Scientist: How does a nanobody grip a helical surface where greasy side chains lie among charged and polar ones? It has to cover the first kind without stranding the second away from water. Our target is a DUF1844 domain-containing protein from Elusimicrobiota.

The target sequence is: MAEEQKLDFDVYFFNLLMMFASAAWQQLGKTASPVDGKISKDIKGAQTTINMLLMLRDKTKGNLNKKEEEMLISTISDLQINFADEAAKPENKIEEKKEEHKHSKDCGCH

The starting nanobody is: QVKLEESGGGSVQAGGSLRLSCAASGHTELPVYMGWFRQVPGKEREGVARINLYLGRTWYADSVRDRFTISQDNAKNTVYLQMNSLKLEDTAIYYCTLVEIKDIDKGRFDEVWGQGTQVTVSS

In silico complex, binder last:
Amino acid sequence: MAEEQKLDFDVYFFNLLMMFASAAWQQLGKTASPVDGKISKDIKGAQTTINMLLMLRDKTKGNLNKKEEEMLISTISDLQINFADEAAKPENKIEEKKEEHKHSKDCGCH
Amino acid sequence: QVKLEESGGGSVQAGGSLRLSCAASGHTELPVYMGWFRQVPGKEREGVARINLYLGRTWYADSVRDRFTISQDNAKNTVYLQMNSLKLEDTAIYYCTLVEIKDIDKGRFDEVWGQGTQVTVSS
């Protein structure tokens, strides 16, 4: 019947992970805020949330089973890739404008 | 070293459908995404769709949203791109990609690319 309900991960760990992920997705502008229903971006906040997840990975090393470890790593990686995409957009960019292209073979390339 | 093998490309009339497949084989460290890019000769490559292999989260380019669907098999080493309601502008070389973690602490990833498969949509 529902034999797939054998959980091979801690439900509290999963819930905690999903709380961080949800906050990060909201900060990346991918979901609406539960407080006011608006979509907005907080790219610096997203970076902080991702750093908290990396801290969680460090603090839980050796104490996660395989499924839990995969869930954590996949969540962090998913957020990091999307963070990089959002941080590269002109409206979100805070990077310095100095480019060291003098030794580059691809002048005029990104 | 991981290898990507695409299949399912070909020619179809506008309004038709095609299904692309991409199988990953070989050694993969920590794969995160598989997906599809496309390129029209003389233009930049553009992302089409991608799927997180473990979480199942998908992403689609706006130009293909609601027409294309990405999915994966149970072993998470083959992804499919179902392309419906094909348009002339969908004509391109479609490349399978795989993203794997290089250094999670620094947010570094490697991309692996297939050889590409031609999709041609005619009127």
């Amino acid at each position: 019947m529902a034999e797939e309900q054998k959980l091979d991960f801690d439900v509290y760990f999963f819930n905690l992970l999903m709380m961080f992920a949800s906050a990060a997705w909201q900060q990346l502008g991918k979901t609406a805020s539960p407080v006011d229903g608006k979509i907005s971006k907080d790219i610096k906040g997203a970076q902080t949330t991702i750093n908290m997840l990396l801290m969680l990975r460090d603090k839980t090393k050796g104490n996660l089973n395989k499924k839990e470890e995969e869930m954590l790593i996949s969540t962090i990686s998913d957020l990091q890739i999307n963070f990089a995409d959002e941080a590269a957009k002109p409206e979100n960019k805070i990077e310095e404008k100095k480019e060291e292209h003098k030794h580059s073979k691809d002048c005029g390339c990104h | 070293q991981v290898k990507l093998e695409e299949s399912g490309g070909g020619s179809v009339q506008a309004g038709g459908s095609l299904r692309l497949s991409c199988a990953a084989s070989g050694h993969t460290e920590l794969p995160v995404y598989m997906g599809w890019f496309r390129q029209v000769p003389g233009k930049e490559r553009e992302g089409v769709a991608r799927i997180n292999l473990y979480l199942g989260r998908t992403w689609y380019a706006d130009s293909v949203r609601d027409r294309f669907t990405i999915s994966q098999d149970n072993a998470k080493n083959t992804v499919y791109l179902q392309m419906n309601s094909l348009k002339l502008e969908d004509t391109a070389i479609y490349y399978c990609t795989l993203v794997e973690i290089k250094d999670i602490d620094k947010g570094r990833f490697d991309e692996v690319w297939g050889q590409g498969t031609q999709v041609t949509v005619s009127s």

Colleague: All structures and binding effects here come from computer modelling, with none measured experimentally. Residues are numbered sequentially along each chain, not by an antibody scheme. Each mutant is compared with the parent, meaning the best design so far.

Scientist: What happens with Leu55 to Thr in the binder's CDR2 loop, together with Ile101 to Ser in CDR3?

Colleague: The pair is predicted to be deleterious. Both swaps trade hydrophobic bulk for a small polar group, but neither parent nor mutant can be placed reliably on the target, so contacts offer no explanation.

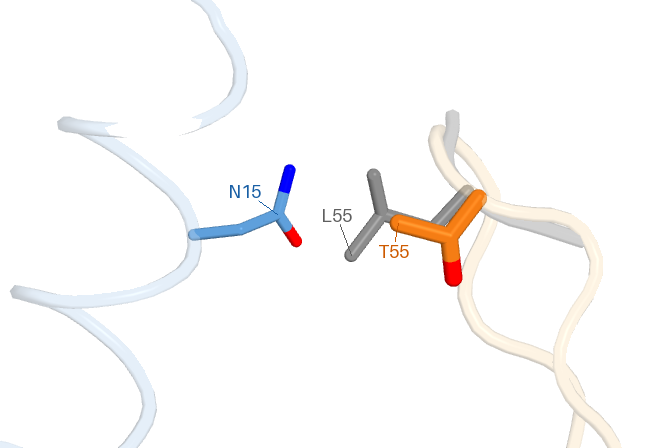
Leu55 to Thr is overlaid near target Asn15, with the old side chain gray, the new one orange and target residues blue. The close-ups each come from a single predicted structure, whose polar contacts are dashed; only those that persist from model to model count as bonds in the text.

Scientist: And Asn52 to Pro in CDR2, with Ile101 to Ala?

Colleague: This mutant is predicted to bind worse. Proline restricts the backbone and alanine offers less surface, but the binding geometry remains too uncertain to blame either.

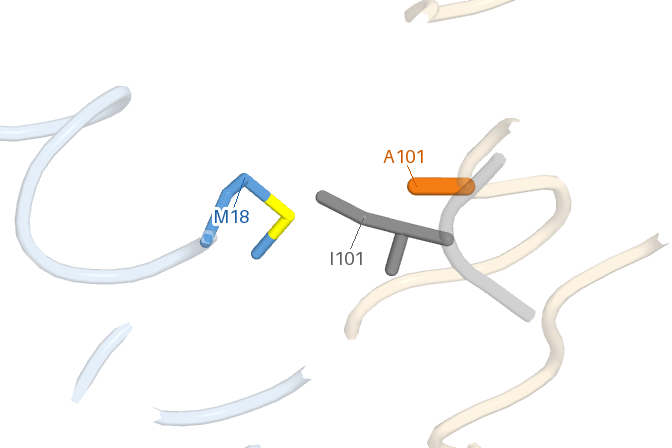
Ile101 to Ala is overlaid near target Met18.

Scientist: What about Asn52 to Tyr alone?

Colleague: Predicted affinity decreases. Again there is no dependable docking to interpret, and the starting design remains the parent.

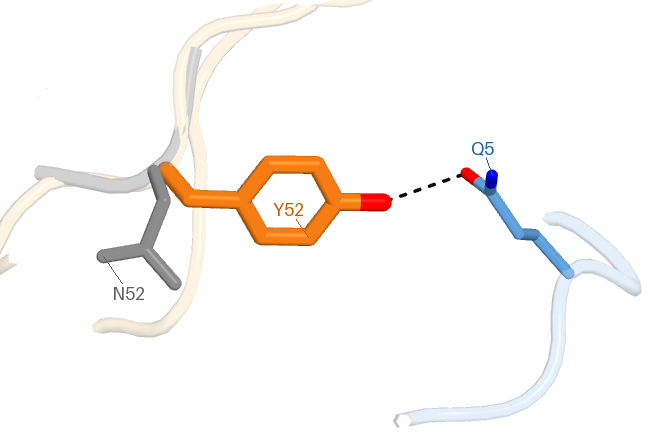
Asn52 to Tyr is overlaid near target Gln5.

Scientist: How does Ile104 to Leu, in CDR3, fare?

Colleague: It is predicted to be beneficial, and this mutant becomes the parent. The nanobody now takes a defined position, with Leu104 nestled against target Leu54, Ile73, Ile76 and Ser77, and its backbone hydrogen-bonded to target Gln80. Leucine is the same size as isoleucine but branches farther from the backbone, which probably suits the shape of this largely hydrophobic patch.

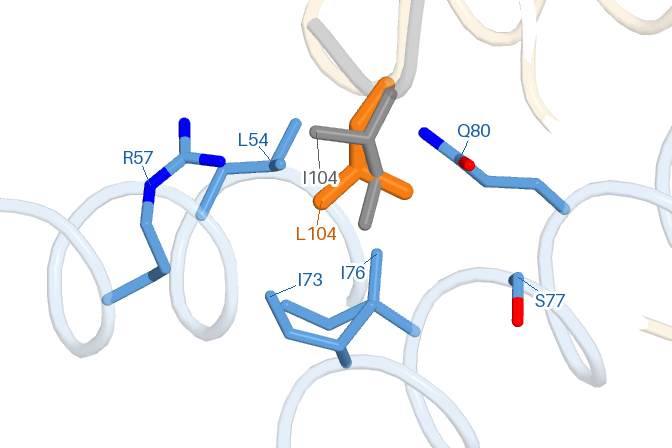
Ile104 to Leu is shown with target Leu54, Arg57, Ile73, Ile76, Ser77 and Gln80.

Scientist: On that parent, what do Arg57 to Ile in CDR2 and Val99 to Gly in CDR3 do?

Colleague: They are predicted to be very harmful. In the parent, binder Arg57 lies against target Trp25 and forms a salt bridge with Asp78, while binder Val99 only grazes target Ile81. The mutant has no settled placement. Losing arginine's contacts could be responsible, though glycine might also loosen CDR3.

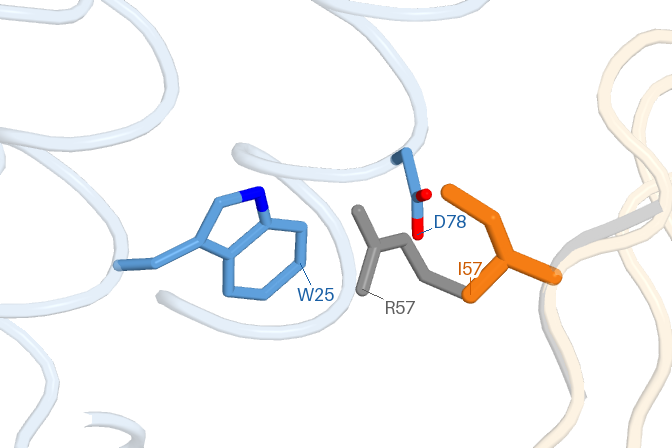
Binder Arg57 to Ile is superimposed on the parent's pose beside target Trp25 and Asp78.

Scientist: What does Asn52 to Tyr do with Leu104 present?

Colleague: Predicted affinity decreases sharply. Asn52 makes only glancing contact with target Ser74 and Asp78, yet with tyrosine the docking becomes uncertain. Such light contacts don't explain the loss; perhaps the ring is hard to accommodate in this parent's loops.

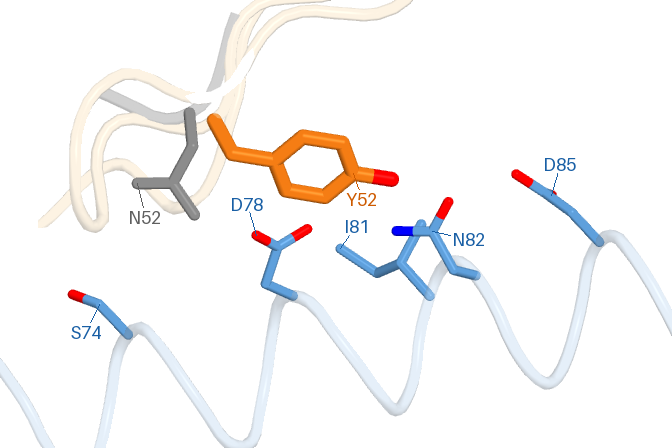
Asn52 to Tyr is superimposed on the parent's pose near target Ser74, Asp78, Ile81, Asn82 and Asp85.

Scientist: And Leu55 to Arg?

Colleague: That mutant is predicted to bind much worse. Leu55 rests against target Ser74, and with arginine no reliable arrangement emerges. A long, charged side chain may be costly to confine against this part of the helix.

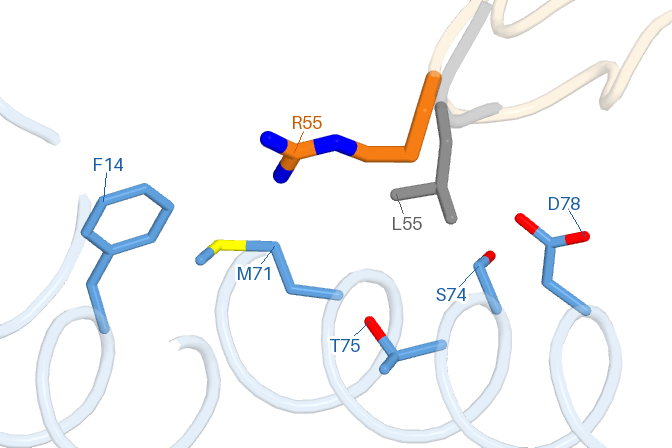
Leu55 to Arg is overlaid near target Phe14, Met71, Ser74, Thr75 and Asp78.

Scientist: What comes of Arg50 to Glu in CDR2?

Colleague: It is predicted to be strongly deleterious. Arg50 hydrogen-bonds to target Asn82, whereas the mutant lacks a clear binding mode. Glutamate is shorter, cannot donate that bond, and would plausibly be repelled by nearby target Asp85.

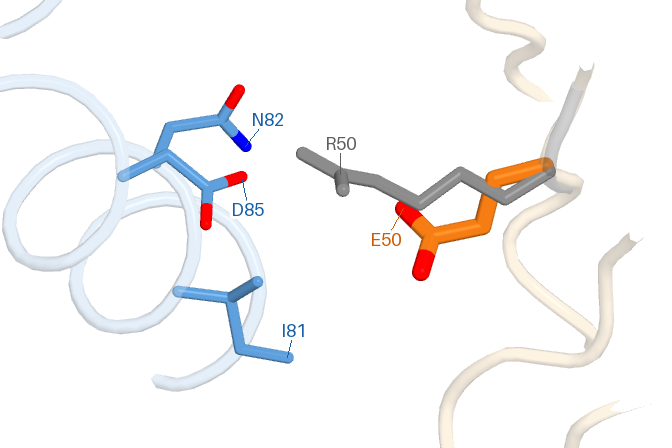
Arg50 to Glu is overlaid beside target Ile81, Asn82 and Asp85.

Scientist: How about Phe109 to Leu in CDR3?

Colleague: The modelled interface deteriorates greatly. The phenyl ring covers target Ser77, Gln80 and Ile81, and without it the nanobody's position is uncertain. Leucine is also hydrophobic, so the ring's breadth and flatness probably matter.

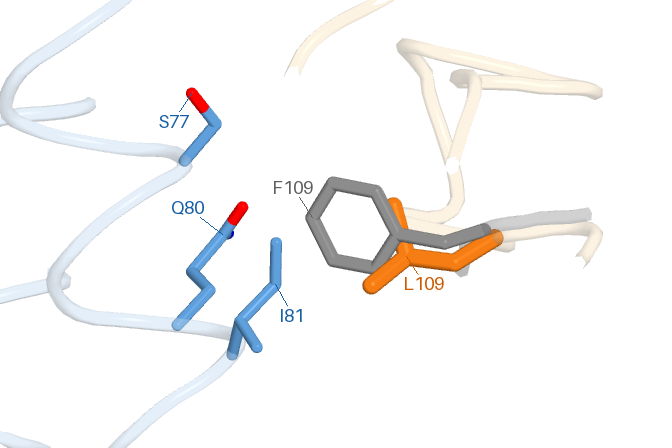
Phe109 to Leu is overlaid against target Ser77, Gln80 and Ile81.

Scientist: And Leu104 to Thr?

Colleague: Predicted affinity decreases steeply. The defined docking disappears, including leucine's fit against target Leu54, Ile73 and Ile76. Threonine is smaller and more polar, and it branches next to the backbone as the original isoleucine does, all of which may suit this patch poorly.

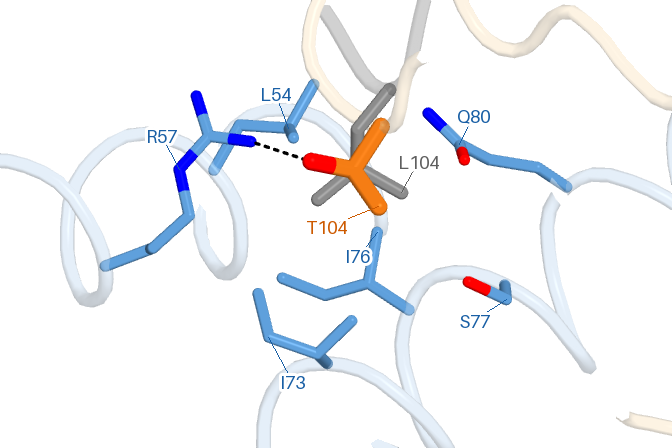
Leu104 to Thr is shown with target Leu54, Arg57, Ile73, Ile76, Ser77 and Gln80.

Scientist: What if Leu55 to Thr accompanies Phe109 to Leu?

Colleague: The combination is predicted to be very harmful. It alters the contact with target Ser74 and the cover over Ser77, Gln80 and Ile81, leaving no trustworthy placement. Since the swap at 109 is damaging alone, this says little about threonine.

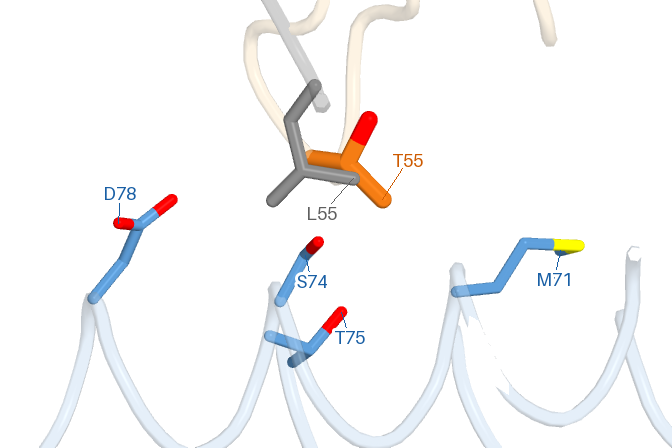
Leu55 to Thr is shown with target Met71, Ser74, Thr75 and Asp78.

Scientist: What is the prediction for Asn52 to Asp?

Colleague: It is predicted to bind far worse. The shape hardly changes, yet the docking becomes unreliable. Asn52 brushes target Asp78, so repulsion between two carboxylates is a reasonable inference.

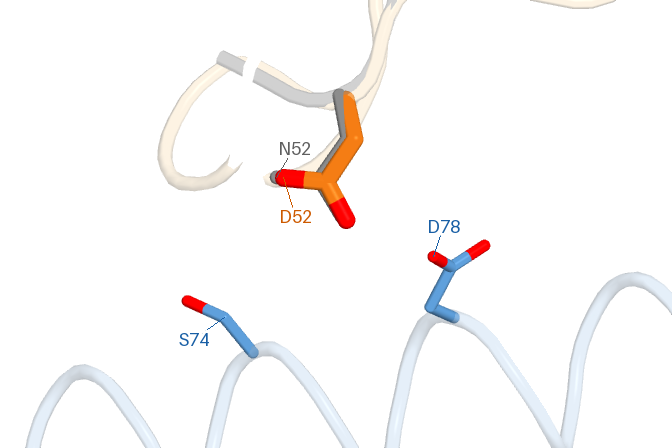
Asn52 to Asp is overlaid beside target Ser74 and Asp78.

Scientist: And Tyr54 to Lys in CDR2, with Phe109 to Trp?

Colleague: The modelled interface deteriorates severely. Binder Tyr54 leans on target Ser74, and Phe109 on Ser77, Gln80 and Ile81, but the mutant finds no definite position. Lysine replaces a ring with a flexible charge, and tryptophan may be too bulky. Their effects cannot be separated.

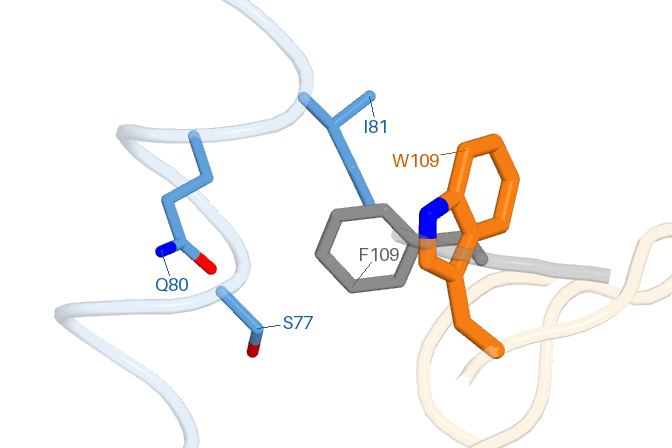
Phe109 to Trp is overlaid against target Ser77, Gln80 and Ile81.

Scientist: How do Leu104 to Arg and Phe109 to Leu fare together?

Colleague: They are predicted to be highly deleterious. Both hydrophobic CDR3 contacts change, and the binding mode is unresolved. Arginine would probably be uncomfortable among target Leu54, Ile73 and Ile76, with target Arg57 nearby, but the swap at 109 could account for the result alone.

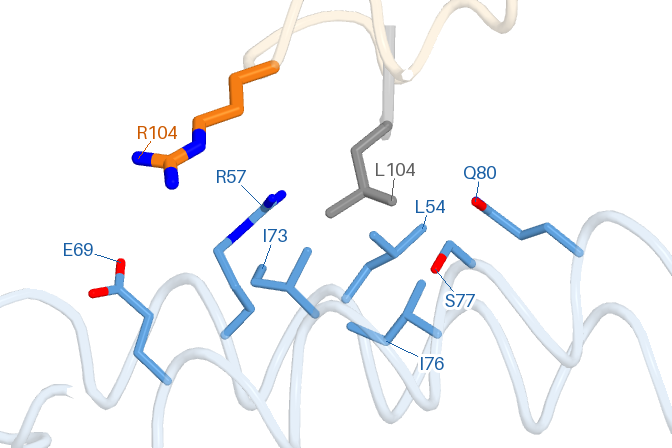
Leu104 to Arg is overlaid near target Leu54, Arg57, Glu69, Ile73, Ile76, Ser77 and Gln80.

Scientist: What about the binder's Arg57 to Leu?

Colleague: Predicted affinity decreases greatly, and the placement is again uncertain. Leucine cannot form the salt bridge to target Asp78 and may not reach Trp25. Hydrophobicity alone seems a poor substitute for arginine, which also fits the earlier mutant carrying isoleucine here.

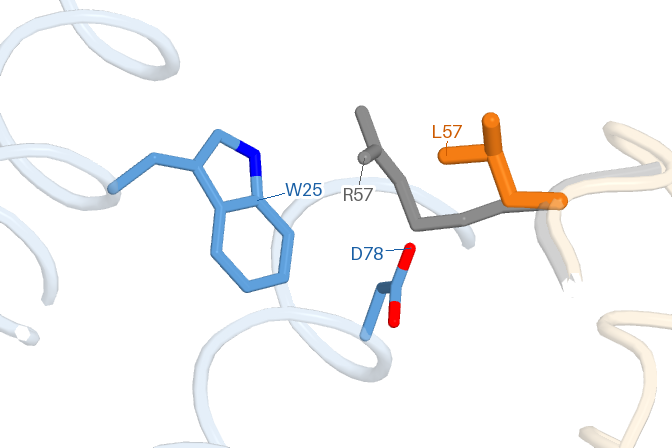
Binder Arg57 to Leu is overlaid beside target Trp25 and Asp78.

Scientist: And Leu30 to Gly in CDR1, with Leu55 to Tyr?

Colleague: The modelled interface improves, and both swaps pass into the new parent. Tyr55 keeps leucine's contact with target Ser74 and adds hydrogen bonds to Thr75 and the backbone of Met71. A rigid ring tipped with a hydroxyl may reach these partners in a way that leucine, threonine and arginine do not. Binder position 30 has no consistent target contact before or after, but glycine could affect loop shape, so the gain belongs to the pair.

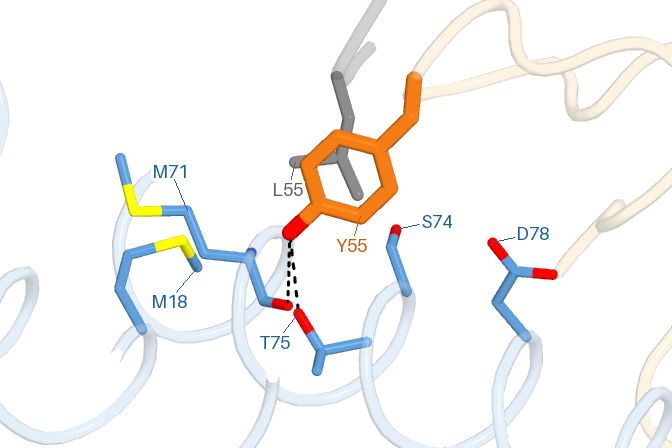
Leu55 to Tyr is shown with target Met18, Met71, Ser74, Thr75 and Asp78.

Scientist: What does Tyr33 to His, in CDR1, do to this parent?

Colleague: It is predicted to be very harmful. Histidine retains tyrosine's contact with target Ile81 but loses its hydrogen bonds to Asp78 and Asn82. The shorter side chain probably leaves those polar groups less well satisfied.

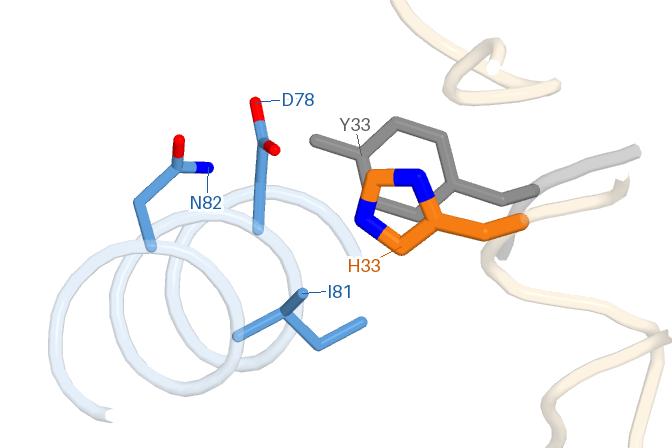
Tyr33 to His is shown with target Asp78, Ile81 and Asn82.

Scientist: And Asn52 to Tyr on the same parent?

Colleague: Predicted affinity increases greatly, and the swap is kept. In this parent Asn52 hydrogen-bonds to target Asp78. Tyr52 instead lies against Asp78 and Ile81 and bonds to Asn82, while binder Tyr55 gains packing against target Thr75. In exchange, binder Tyr33 loses its bonds to Asp78 and Asn82, and binder Arg50 loses its bond to Asn82.

Scientist: Why does the same swap behave so differently from before?

Colleague: Only Gly30 and Tyr55 distinguish this parent from the previous one, so they presumably seat the loops in a way that accommodates the ring. Tyr52 may also compensate for Tyr33's lost bonds, which His33 gives up without replacement.

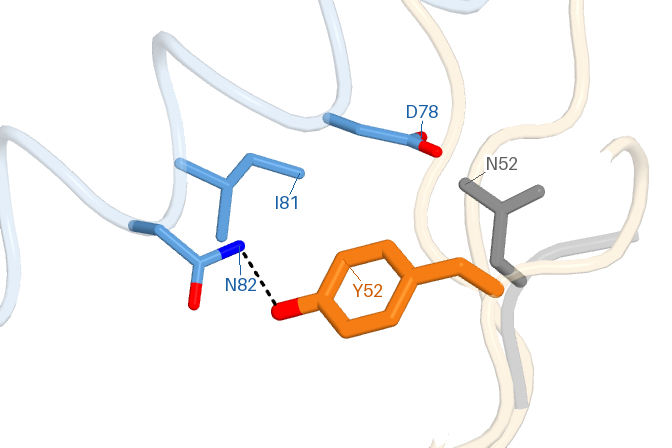
Asn52 to Tyr is shown with target Asp78, Ile81 and Asn82.

Scientist: What about Tyr54 to His with Leu104 to Tyr?

Colleague: This mutant is predicted to bind much worse. In the parent, Tyr54 spreads over target Glu70, Met71 and Ser74, while Leu104 occupies its hydrophobic patch and also touches target Arg57. The mutant cannot be placed with confidence. Histidine may cover too little, tyrosine may crowd the patch, or both.

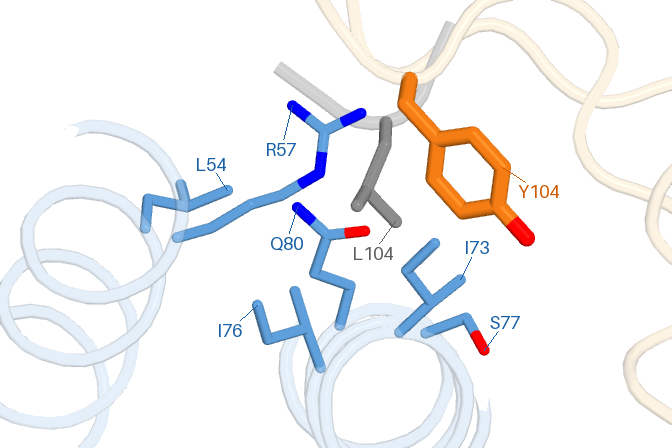
Leu104 to Tyr is overlaid near target Leu54, Arg57, Ile73, Ile76, Ser77 and Gln80.

Scientist: Which design comes out best overall?

Colleague: The one combining Leu30 to Gly, Asn52 to Tyr, Leu55 to Tyr and Ile104 to Leu. It is predicted to bind far better than the start, with a confidently modelled interface.

Its sequence is: QVKLEESGGGSVQAGGSLRLSCAASGHTEGPVYMGWFRQVPGKEREGVARIYLYYGRTWYADSVRDRFTISQDNAKNTVYLQMNSLKLEDTAIYYCTLVEIKDLDKGRFDEVWGQGTQVTVSS

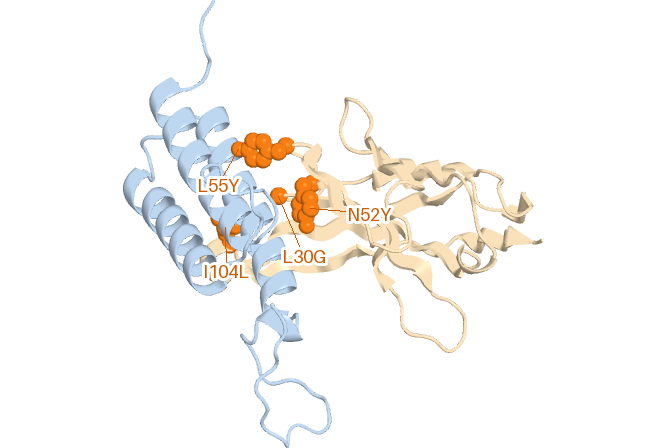
The whole final complex shows the target in pale blue and the binder in pale orange, with side chains that differ from the start as orange spheres.

Scientist: So what does this target want from a binder?

Colleague: The predictions favor closely fitted hydrophobic side chains in CDR3: leucine at 104 against target Leu54, Ile73 and Ile76, and phenylalanine at 109 over Ser77, Gln80 and Ile81. In CDR2 they favor tyrosines, with Tyr54 supplying packing, and Tyr55 and Tyr52 combining packing with hydrogen bonds along the target helix from Met71 to Asn82. Tyr52 is favored only with Gly30 and Tyr55 present. Tyr33 in CDR1 is worth keeping against target Ile81.

They also favor arginine at binder positions 50 and 57. In the final model, the first forms a salt bridge with target Asp85 and the second rests on Trp25. Binder Asp105 pairs with target Arg57 but sits near the like-charged Asp58, and no swap tests its value.

The predictions argue against acidic residues at 50 or 52, aliphatic replacements at 57, arginine at 55, histidine at 33, leucine at 109, and side chains that branch next to the backbone at 104.